The target is a bacterial transcriptional regulator.

Target sequence: MSEKPIPKPTDSELEILQVLWQHGPSTVRFVNDQLSQKREVGYTTTLKILQLMLDKVLVLREDDSKTHVYRAAVREEETQGLLLDRFVDAAFGGSAMKLVMQALGTRSTSSDELAQIRGLLNEIEQQRRSTSNDSSDEPA

Starting minibinder: QDDDDDDDDADGRLSPRTLWNYFQFFADYAMRIARRIKKINPSRGLLLISLLRKLYDAAYKRVFQ

The predicted pose of the binder on its target:
Amino acid sequence: MSEKPIPKPTDSELEILQVLWQHGPSTVRFVNDQLSQKREVGYTTTLKILQLMLDKVLVLREDDSKTHVYRAAVREEETQGLLLDRFVDAAFGGSAMKLVMQALGTRSTSSDELAQIRGLLNEIEQQRRSTSNDSSDEPA
Amino acid sequence: QDDDDDDDDADGRLSPRTLWNYFQFFADYAMRIARRIKKINPSRGLLLISLLRKLYDAAYKRVFQ
């Protein structure tokens, strides 16, 4: 009950979220200017996408009397984790181990790298034990 | 512009393009974190960058094979 599923963002919605995560709350014109640096996209198209994102609660609009400012309603870290999970589910059958094994199973992974990876895994394991005691509070 | 929203399969499967974009958004995010870590702990940051490159190659191979 503590997690809400994030709707599946389209490619265009992810591009807009990336603008909002990197630049903070933004007007439609600013977002359109950023998207237009890479491809032709009109102001009206950008506005329509932002309105769809508002309906999906991917963004929030601040009530300003003259200018609408949009901000991301989903956190970057949580959204990136969900995108990775969906990738692993679809491409590796839900097995993160298969992804890791494919990435590390080449001759390019040296003994020094393996030792450093082992150290990193030990740190993560210890942090998870400490974090599970502190995870009762979710301020945002 | 209209084509960006219709990359999904009829079965609800994600297209290779959508899957790759999901991974790329994650990988760009993870690289920003690794570069920040490199400034504080160069050996840890270089390790994370190396791992991200290996993950990138593995993900590309899986999606487009």

All structures and binding outcomes here come from computational prediction, and none has been measured experimentally.

Note on Q1N: predicted binding stays put. In the binder's N-terminal loop, glutamine only grazes the target's E40, and the shorter asparagine finds no lasting partner, so little seems to be at stake. The starting design remains the template.

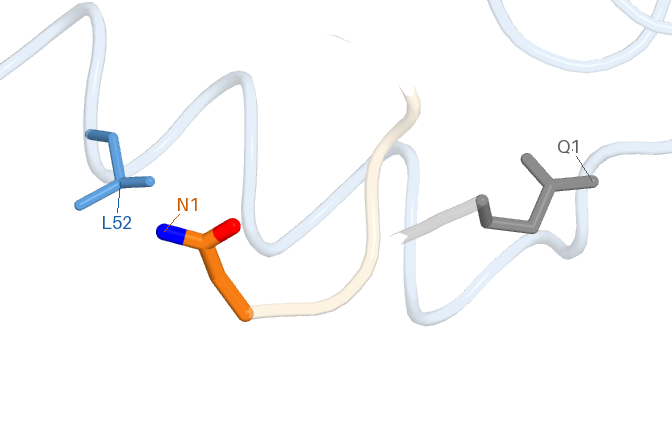
Q1N near the target's L52, with the old binder laid onto the new pose; in the close-ups, old side chains are gray, new ones orange and target residues blue. Dashes in these pictures mark polar contacts in a single prediction; the text counts only contacts that most of the models share.

Between the template and the Q1R+N21D+F23S variant, the better predicted binder is the template, by far. The variant cannot be placed reliably on the target. In the template's first helix, N21 hydrogen bonds to the target's D11 and F23 rests against its F87. Aspartate would bring like charges together and serine would remove a hydrophobic contact, though neither is tested alone.

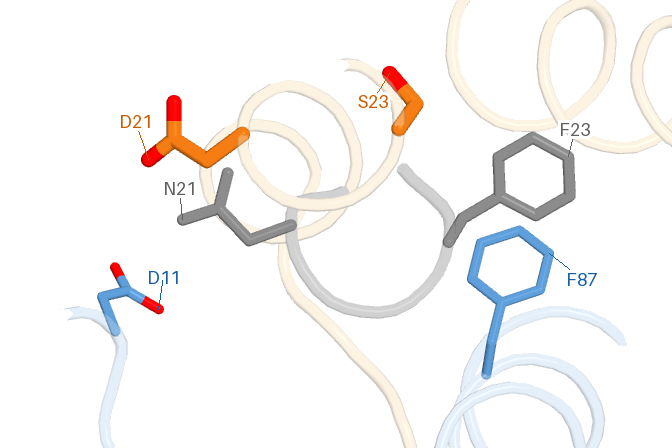
N21D and F23S with the target's D11 and F87, the variant laid onto the earlier design's pose.

With D5T, predicted binding holds steady. Neither residue keeps hold of the target from this loop position. A hydrogen bond appears between the binder's D28 and the target's Q18 without evident benefit, and the template is unchanged.

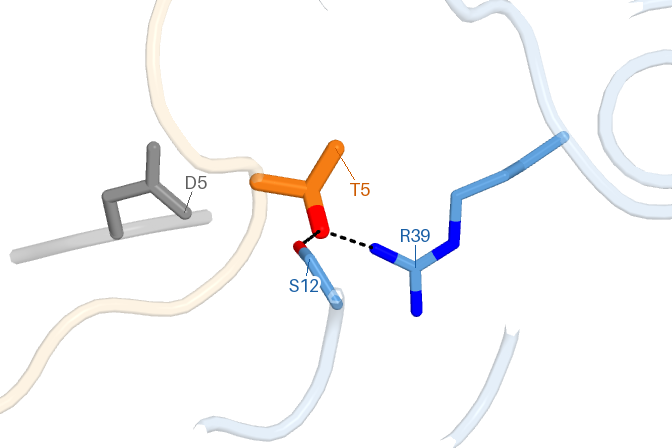
D5T near the target's S12 and R39, with the old binder laid onto the new pose.

Should L14M+F23I+F26L+D28L be adopted, the target is expected to be held far more weakly, and no dependable complex emerges. The binder's L14 and D28 have only glancing contacts, but its F23 and F26 cover the target's F87 and L84. Trading both rings for smaller aliphatic side chains may leave that hydrophobic surface poorly filled, although the four substitutions cannot be separated.

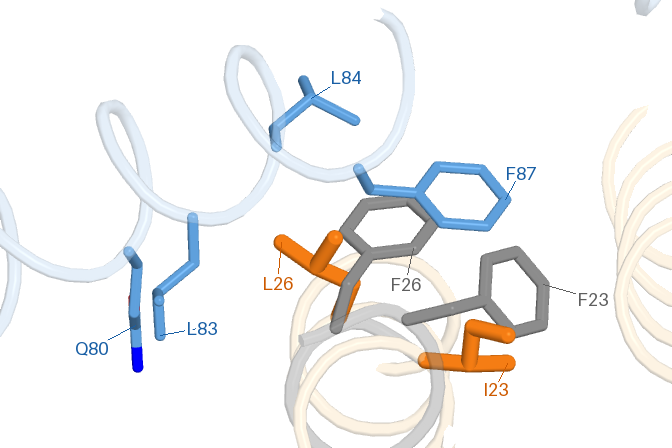
F26L and F23I with the target's Q80, L83, L84 and F87.

If the template is edited by R32L+R44N+L47F, it is predicted to bind much less strongly, with its position on the target uncertain. The binder gives up the arginines that pair with the target's E76 and E123. It also puts a bulky ring in its second helix, where L47 lies against the target's E113, Q116 and I117. Lost charge pairing, crowding or both could be responsible.

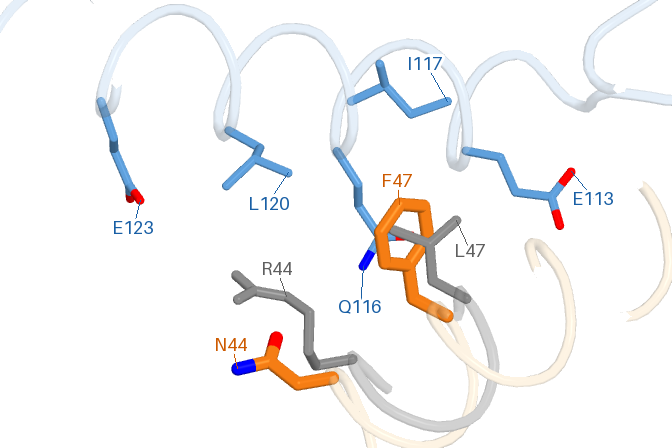
L47F and R44N with the target's E113, Q116, I117, L120 and E123.

L19M: a better binder, by prediction. Leucine in the first helix touches the target's F87 and A90, and methionine keeps both while reaching A91. The binder's L14 also settles against the target's R86 and A90. A longer, flexible hydrophobic chain seems to suit this patch, and the variant becomes the template.

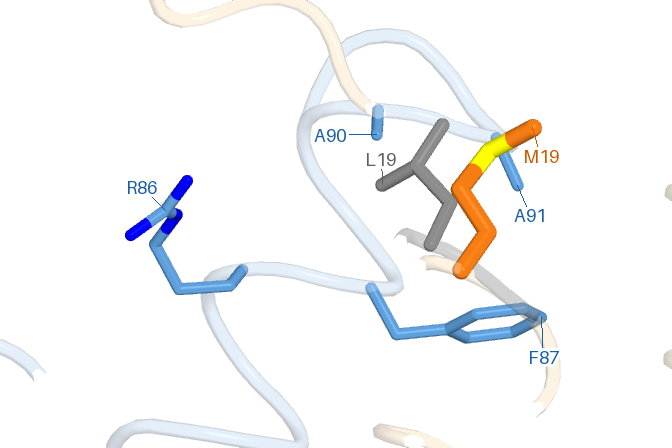
L19M with the target's R86, F87, A90 and A91.

Note on F25S: predicted binding goes up. In the first helix, phenylalanine lies across the target's L14, E15 and Q18. Serine still touches the target's L14 and hydrogen bonds to its Q18 and Q80, while the binder's Y22 now leans on the target's P9. This largely polar spot appears to prefer a small hydroxyl group to a ring. F25S is carried forward.

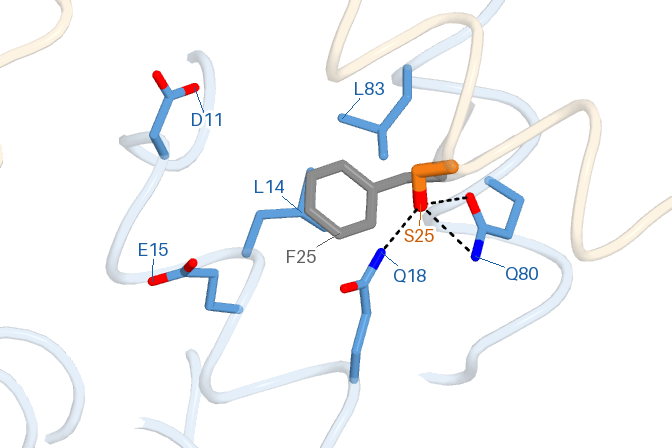
F25S with the target's D11, L14, E15, Q18, Q80 and L83.

Of the template and the F26I variant, the template is the better predicted binder. F26 contacts the target's Q80 and L84, and its backbone hydrogen bonds to Q80. Isoleucine keeps L84 and picks up L83 but loses Q80, and the binder's Y22 slips off the target's P9. A short, branched side chain probably seats this helix less well than a ring does.

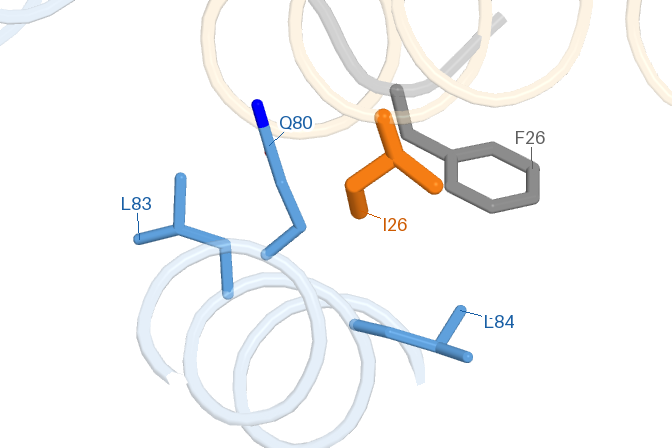
F26I with the target's Q80, L83 and L84.

With D4L+L14W+R32N+K54F, predicted binding weakens sharply. L4 exchanges a hydrogen bond to the target's S12 for contact with its I49, W14 loses the target's K8, and N32 cannot replace the salt bridge to E76. In the second helix, F54 keeps the target's A103 but loses lysine's contact with T109, hydrogen bond to the S108 backbone and salt bridge to E113. The lost polar interactions are a plausible cause, though no single substitution can be blamed.

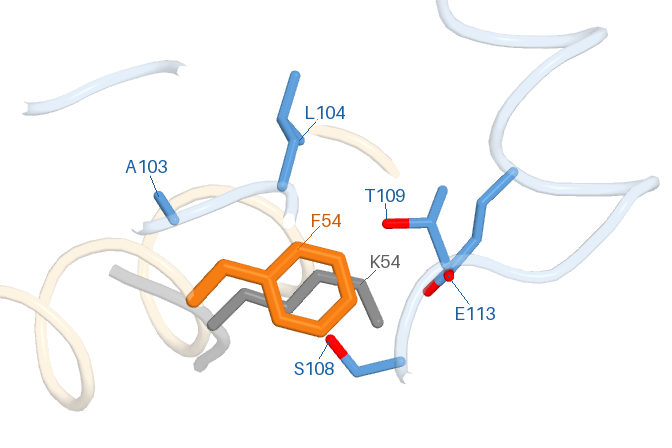
K54F with the target's A103, L104, S108, T109 and E113.

Should A58L be adopted, the modelled hold on the target is weaker. Alanine in the second helix sits against the target's Q102 and A103, and leucine adds F92. Elsewhere, however, the binder's M19, Y22 and K54 lose their links to the target's F87, P9 backbone and A103 respectively, and the binder's R62 ends up near the target's like-charged K98. The extra bulk seems to shift the binder out of its fit.

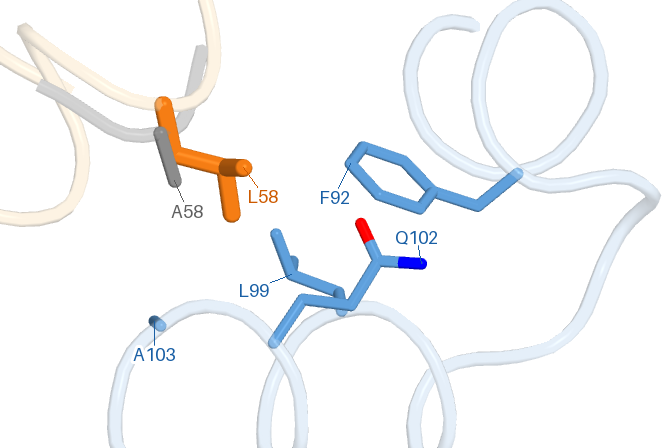
A58L with the target's F92, L99, Q102 and A103.

If the template takes L14P, it is expected to bind less strongly. The binder's loop leucine touches the target's K8, R86 and A90, whereas proline reaches only A90. The binder's Y22 also lets go of the target's P9, hydrogen bond included. Proline's short reach and constrained backbone may both contribute.

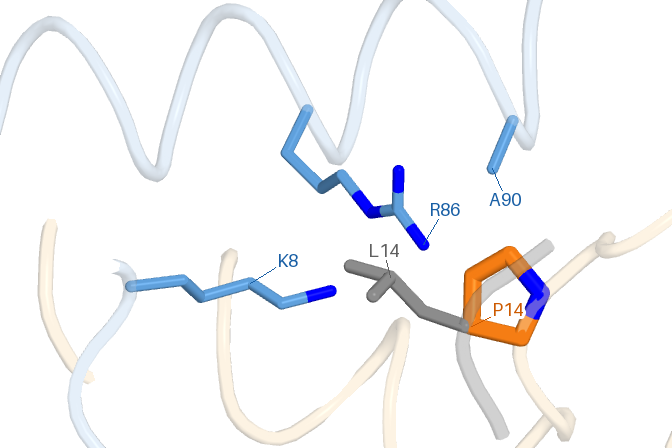
L14P with the target's K8, R86 and A90.

K54E: a far worse predicted binder, with no trustworthy placement on the target. Lysine pairs with the target's E113 and donates a hydrogen bond to the S108 backbone. Glutamate can do neither and would repel E113. This lone substitution suggests that charge matters here, consistent with the earlier loss in the design containing K54F.

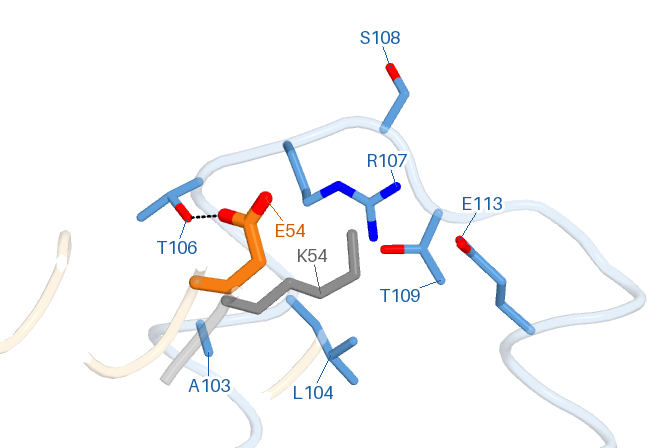
K54E with the target's A103, L104, T106, R107, S108, T109 and E113.

Note on Y29F+I33K+R62Q: predicted binding goes up. F29 lies against the target's E76, E77 and Q80 just as tyrosine does. Q62 likewise preserves arginine's contacts with the target's A91 and F92, including the hydrogen bond to the A91 backbone. The new feature is a salt bridge from K33 to the target's E77, where isoleucine has no regular partner. That may explain the gain, but it is not isolated, and all three substitutions enter the template.

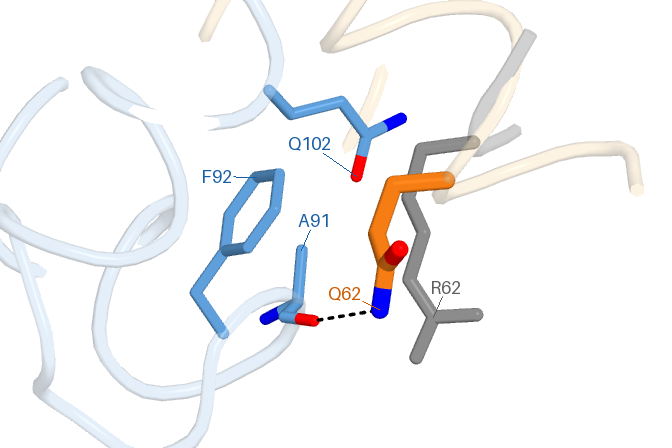
R62Q with the target's A91, F92 and Q102.

Between the template and the D11N variant, neither is predicted to bind better. The binder's loop residue 11 makes no persistent contact either way, so its charge seems unimportant. The template keeps aspartate.

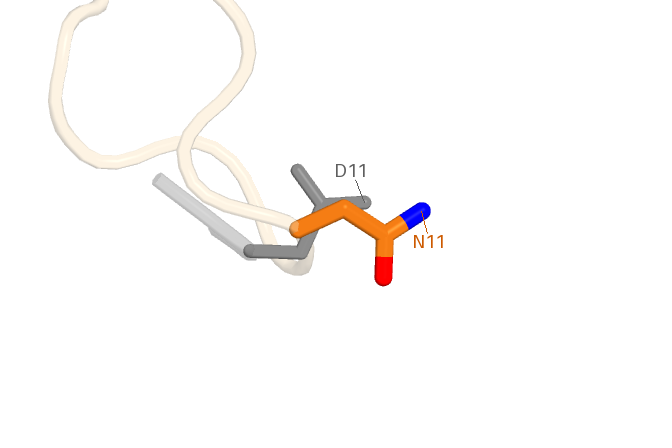
D11N on the binder, with no target residue close enough to be drawn.

With K61R, predicted binding is unchanged. Lysine in the second helix only brushes the target's Q102, and arginine keeps the charge without settling on a partner. The position looks peripheral, and lysine stays.

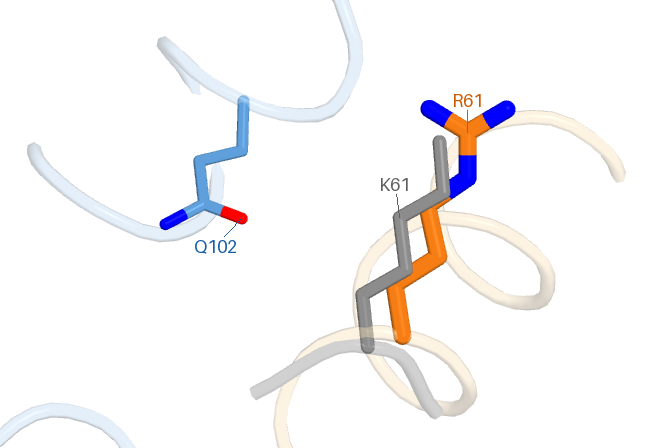
K61R with the target's Q102.

Should S15I+Q24K+F26W+R44K be adopted, the target is predicted to be held more tightly. I15 reaches the target's A91 from a previously idle loop position, and W26 keeps phenylalanine's interactions with Q80 and L84. Position 24 stays unengaged, while K44 loses the salt bridge to the target's E123.

Nearby, the binder's M19, W20 and F23 gain contact with the target's R86, F87 and L84 respectively. M19 gives up A91, and the binder's G12 and L14 release the target's K8 and A90. Better coverage of the hydrophobic patch may outweigh these losses, but the credit belongs to the set, which becomes the template.

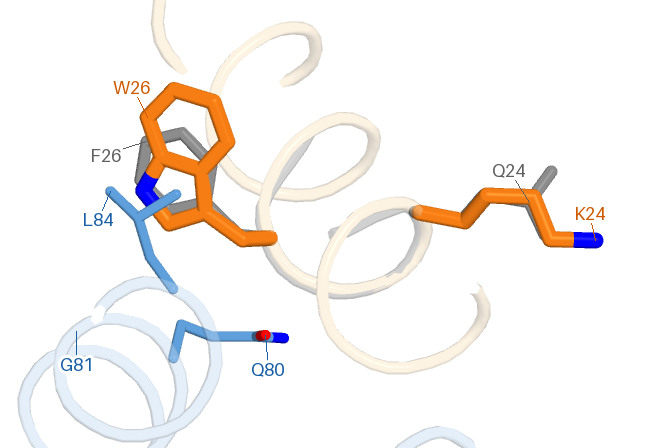
F26W and Q24K with the target's Q80, G81 and L84.

If the template is edited by L47A, it is expected to bind about as strongly. Leucine touches the target's Q116 and I117, and alanine touches Q116 and L120. The binder's K44 and L48 pick up the target's E123 and L120, perhaps compensating for the smaller side chain. Leucine is retained.

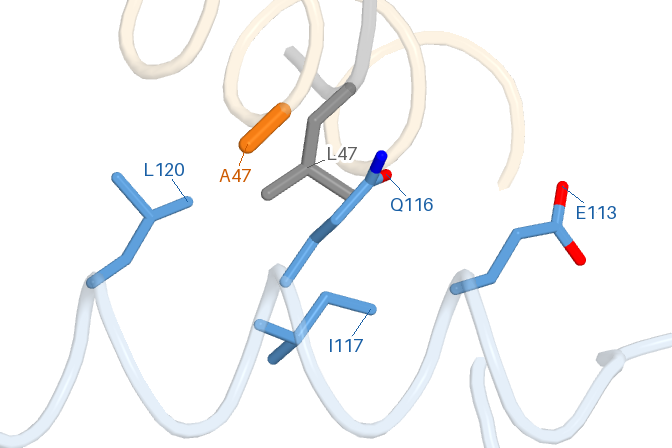
L47A with the target's E113, Q116, I117 and L120.

R32A: no real change in predicted binding. Alanine loses the salt bridge to the target's E76 and forms nothing in its place. That bridge looks dispensable, at least with the binder's K33 paired to the neighboring E77, so its loss need not explain the earlier setbacks involving R32L and R32N. The template stays as it is.

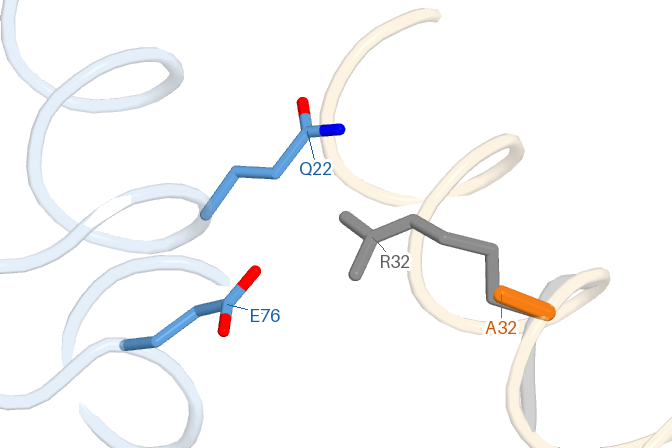
R32A with the target's Q22 and E76.

The best design overall combines L19M, F25S, Y29F+I33K+R62Q and S15I+Q24K+F26W+R44K. It is predicted to bind far better than the start, with a confidently modelled interface.

Final sequence: QDDDDDDDDADGRLIPRTMWNYFKSWADFAMRKARRIKKINPSKGLLLISLLRKLYDAAYKQVFQ

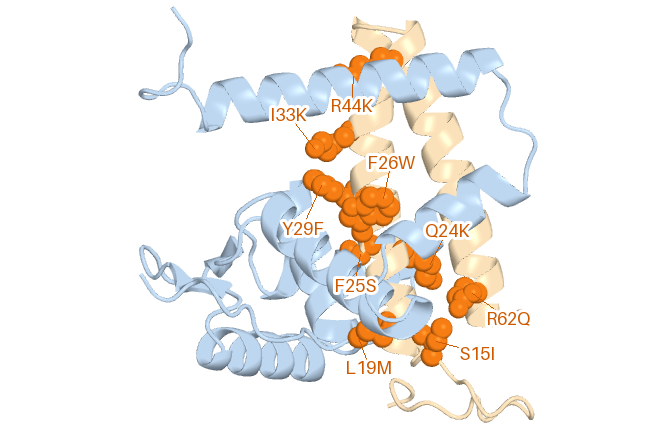
The whole final complex, with the target pale blue, the binder pale orange and side chains that differ from the start as orange spheres.

The predictions favor hydrophobic coverage of the target's L83, L84, F87, A90 and A91, supplied by the binder's I15, M19, W20, Y22, F23 and an aromatic residue at 26, with A59 and V63 joining from the second helix. Methionine beats leucine at binder position 19, and alanine beats leucine at 58, opposite the target's Q102 and A103.

Around that core, they favor matched polar groups on the binder: serine at 25 for the target's Q18 and Q80, and lysine at 54 for its E113. Lysine at 33 facing the target's E77 and asparagine at 21 facing its D11 also fit, though both are tested only in combinations. Binder positions 1, 5, 11, 32, 47 and 61 each tolerate the single substitution tried. The changes to avoid, as modelled, are an acid at 54, extra bulk at 58, proline at 14, isoleucine at 26 and, less certainly, removing the ring at 23.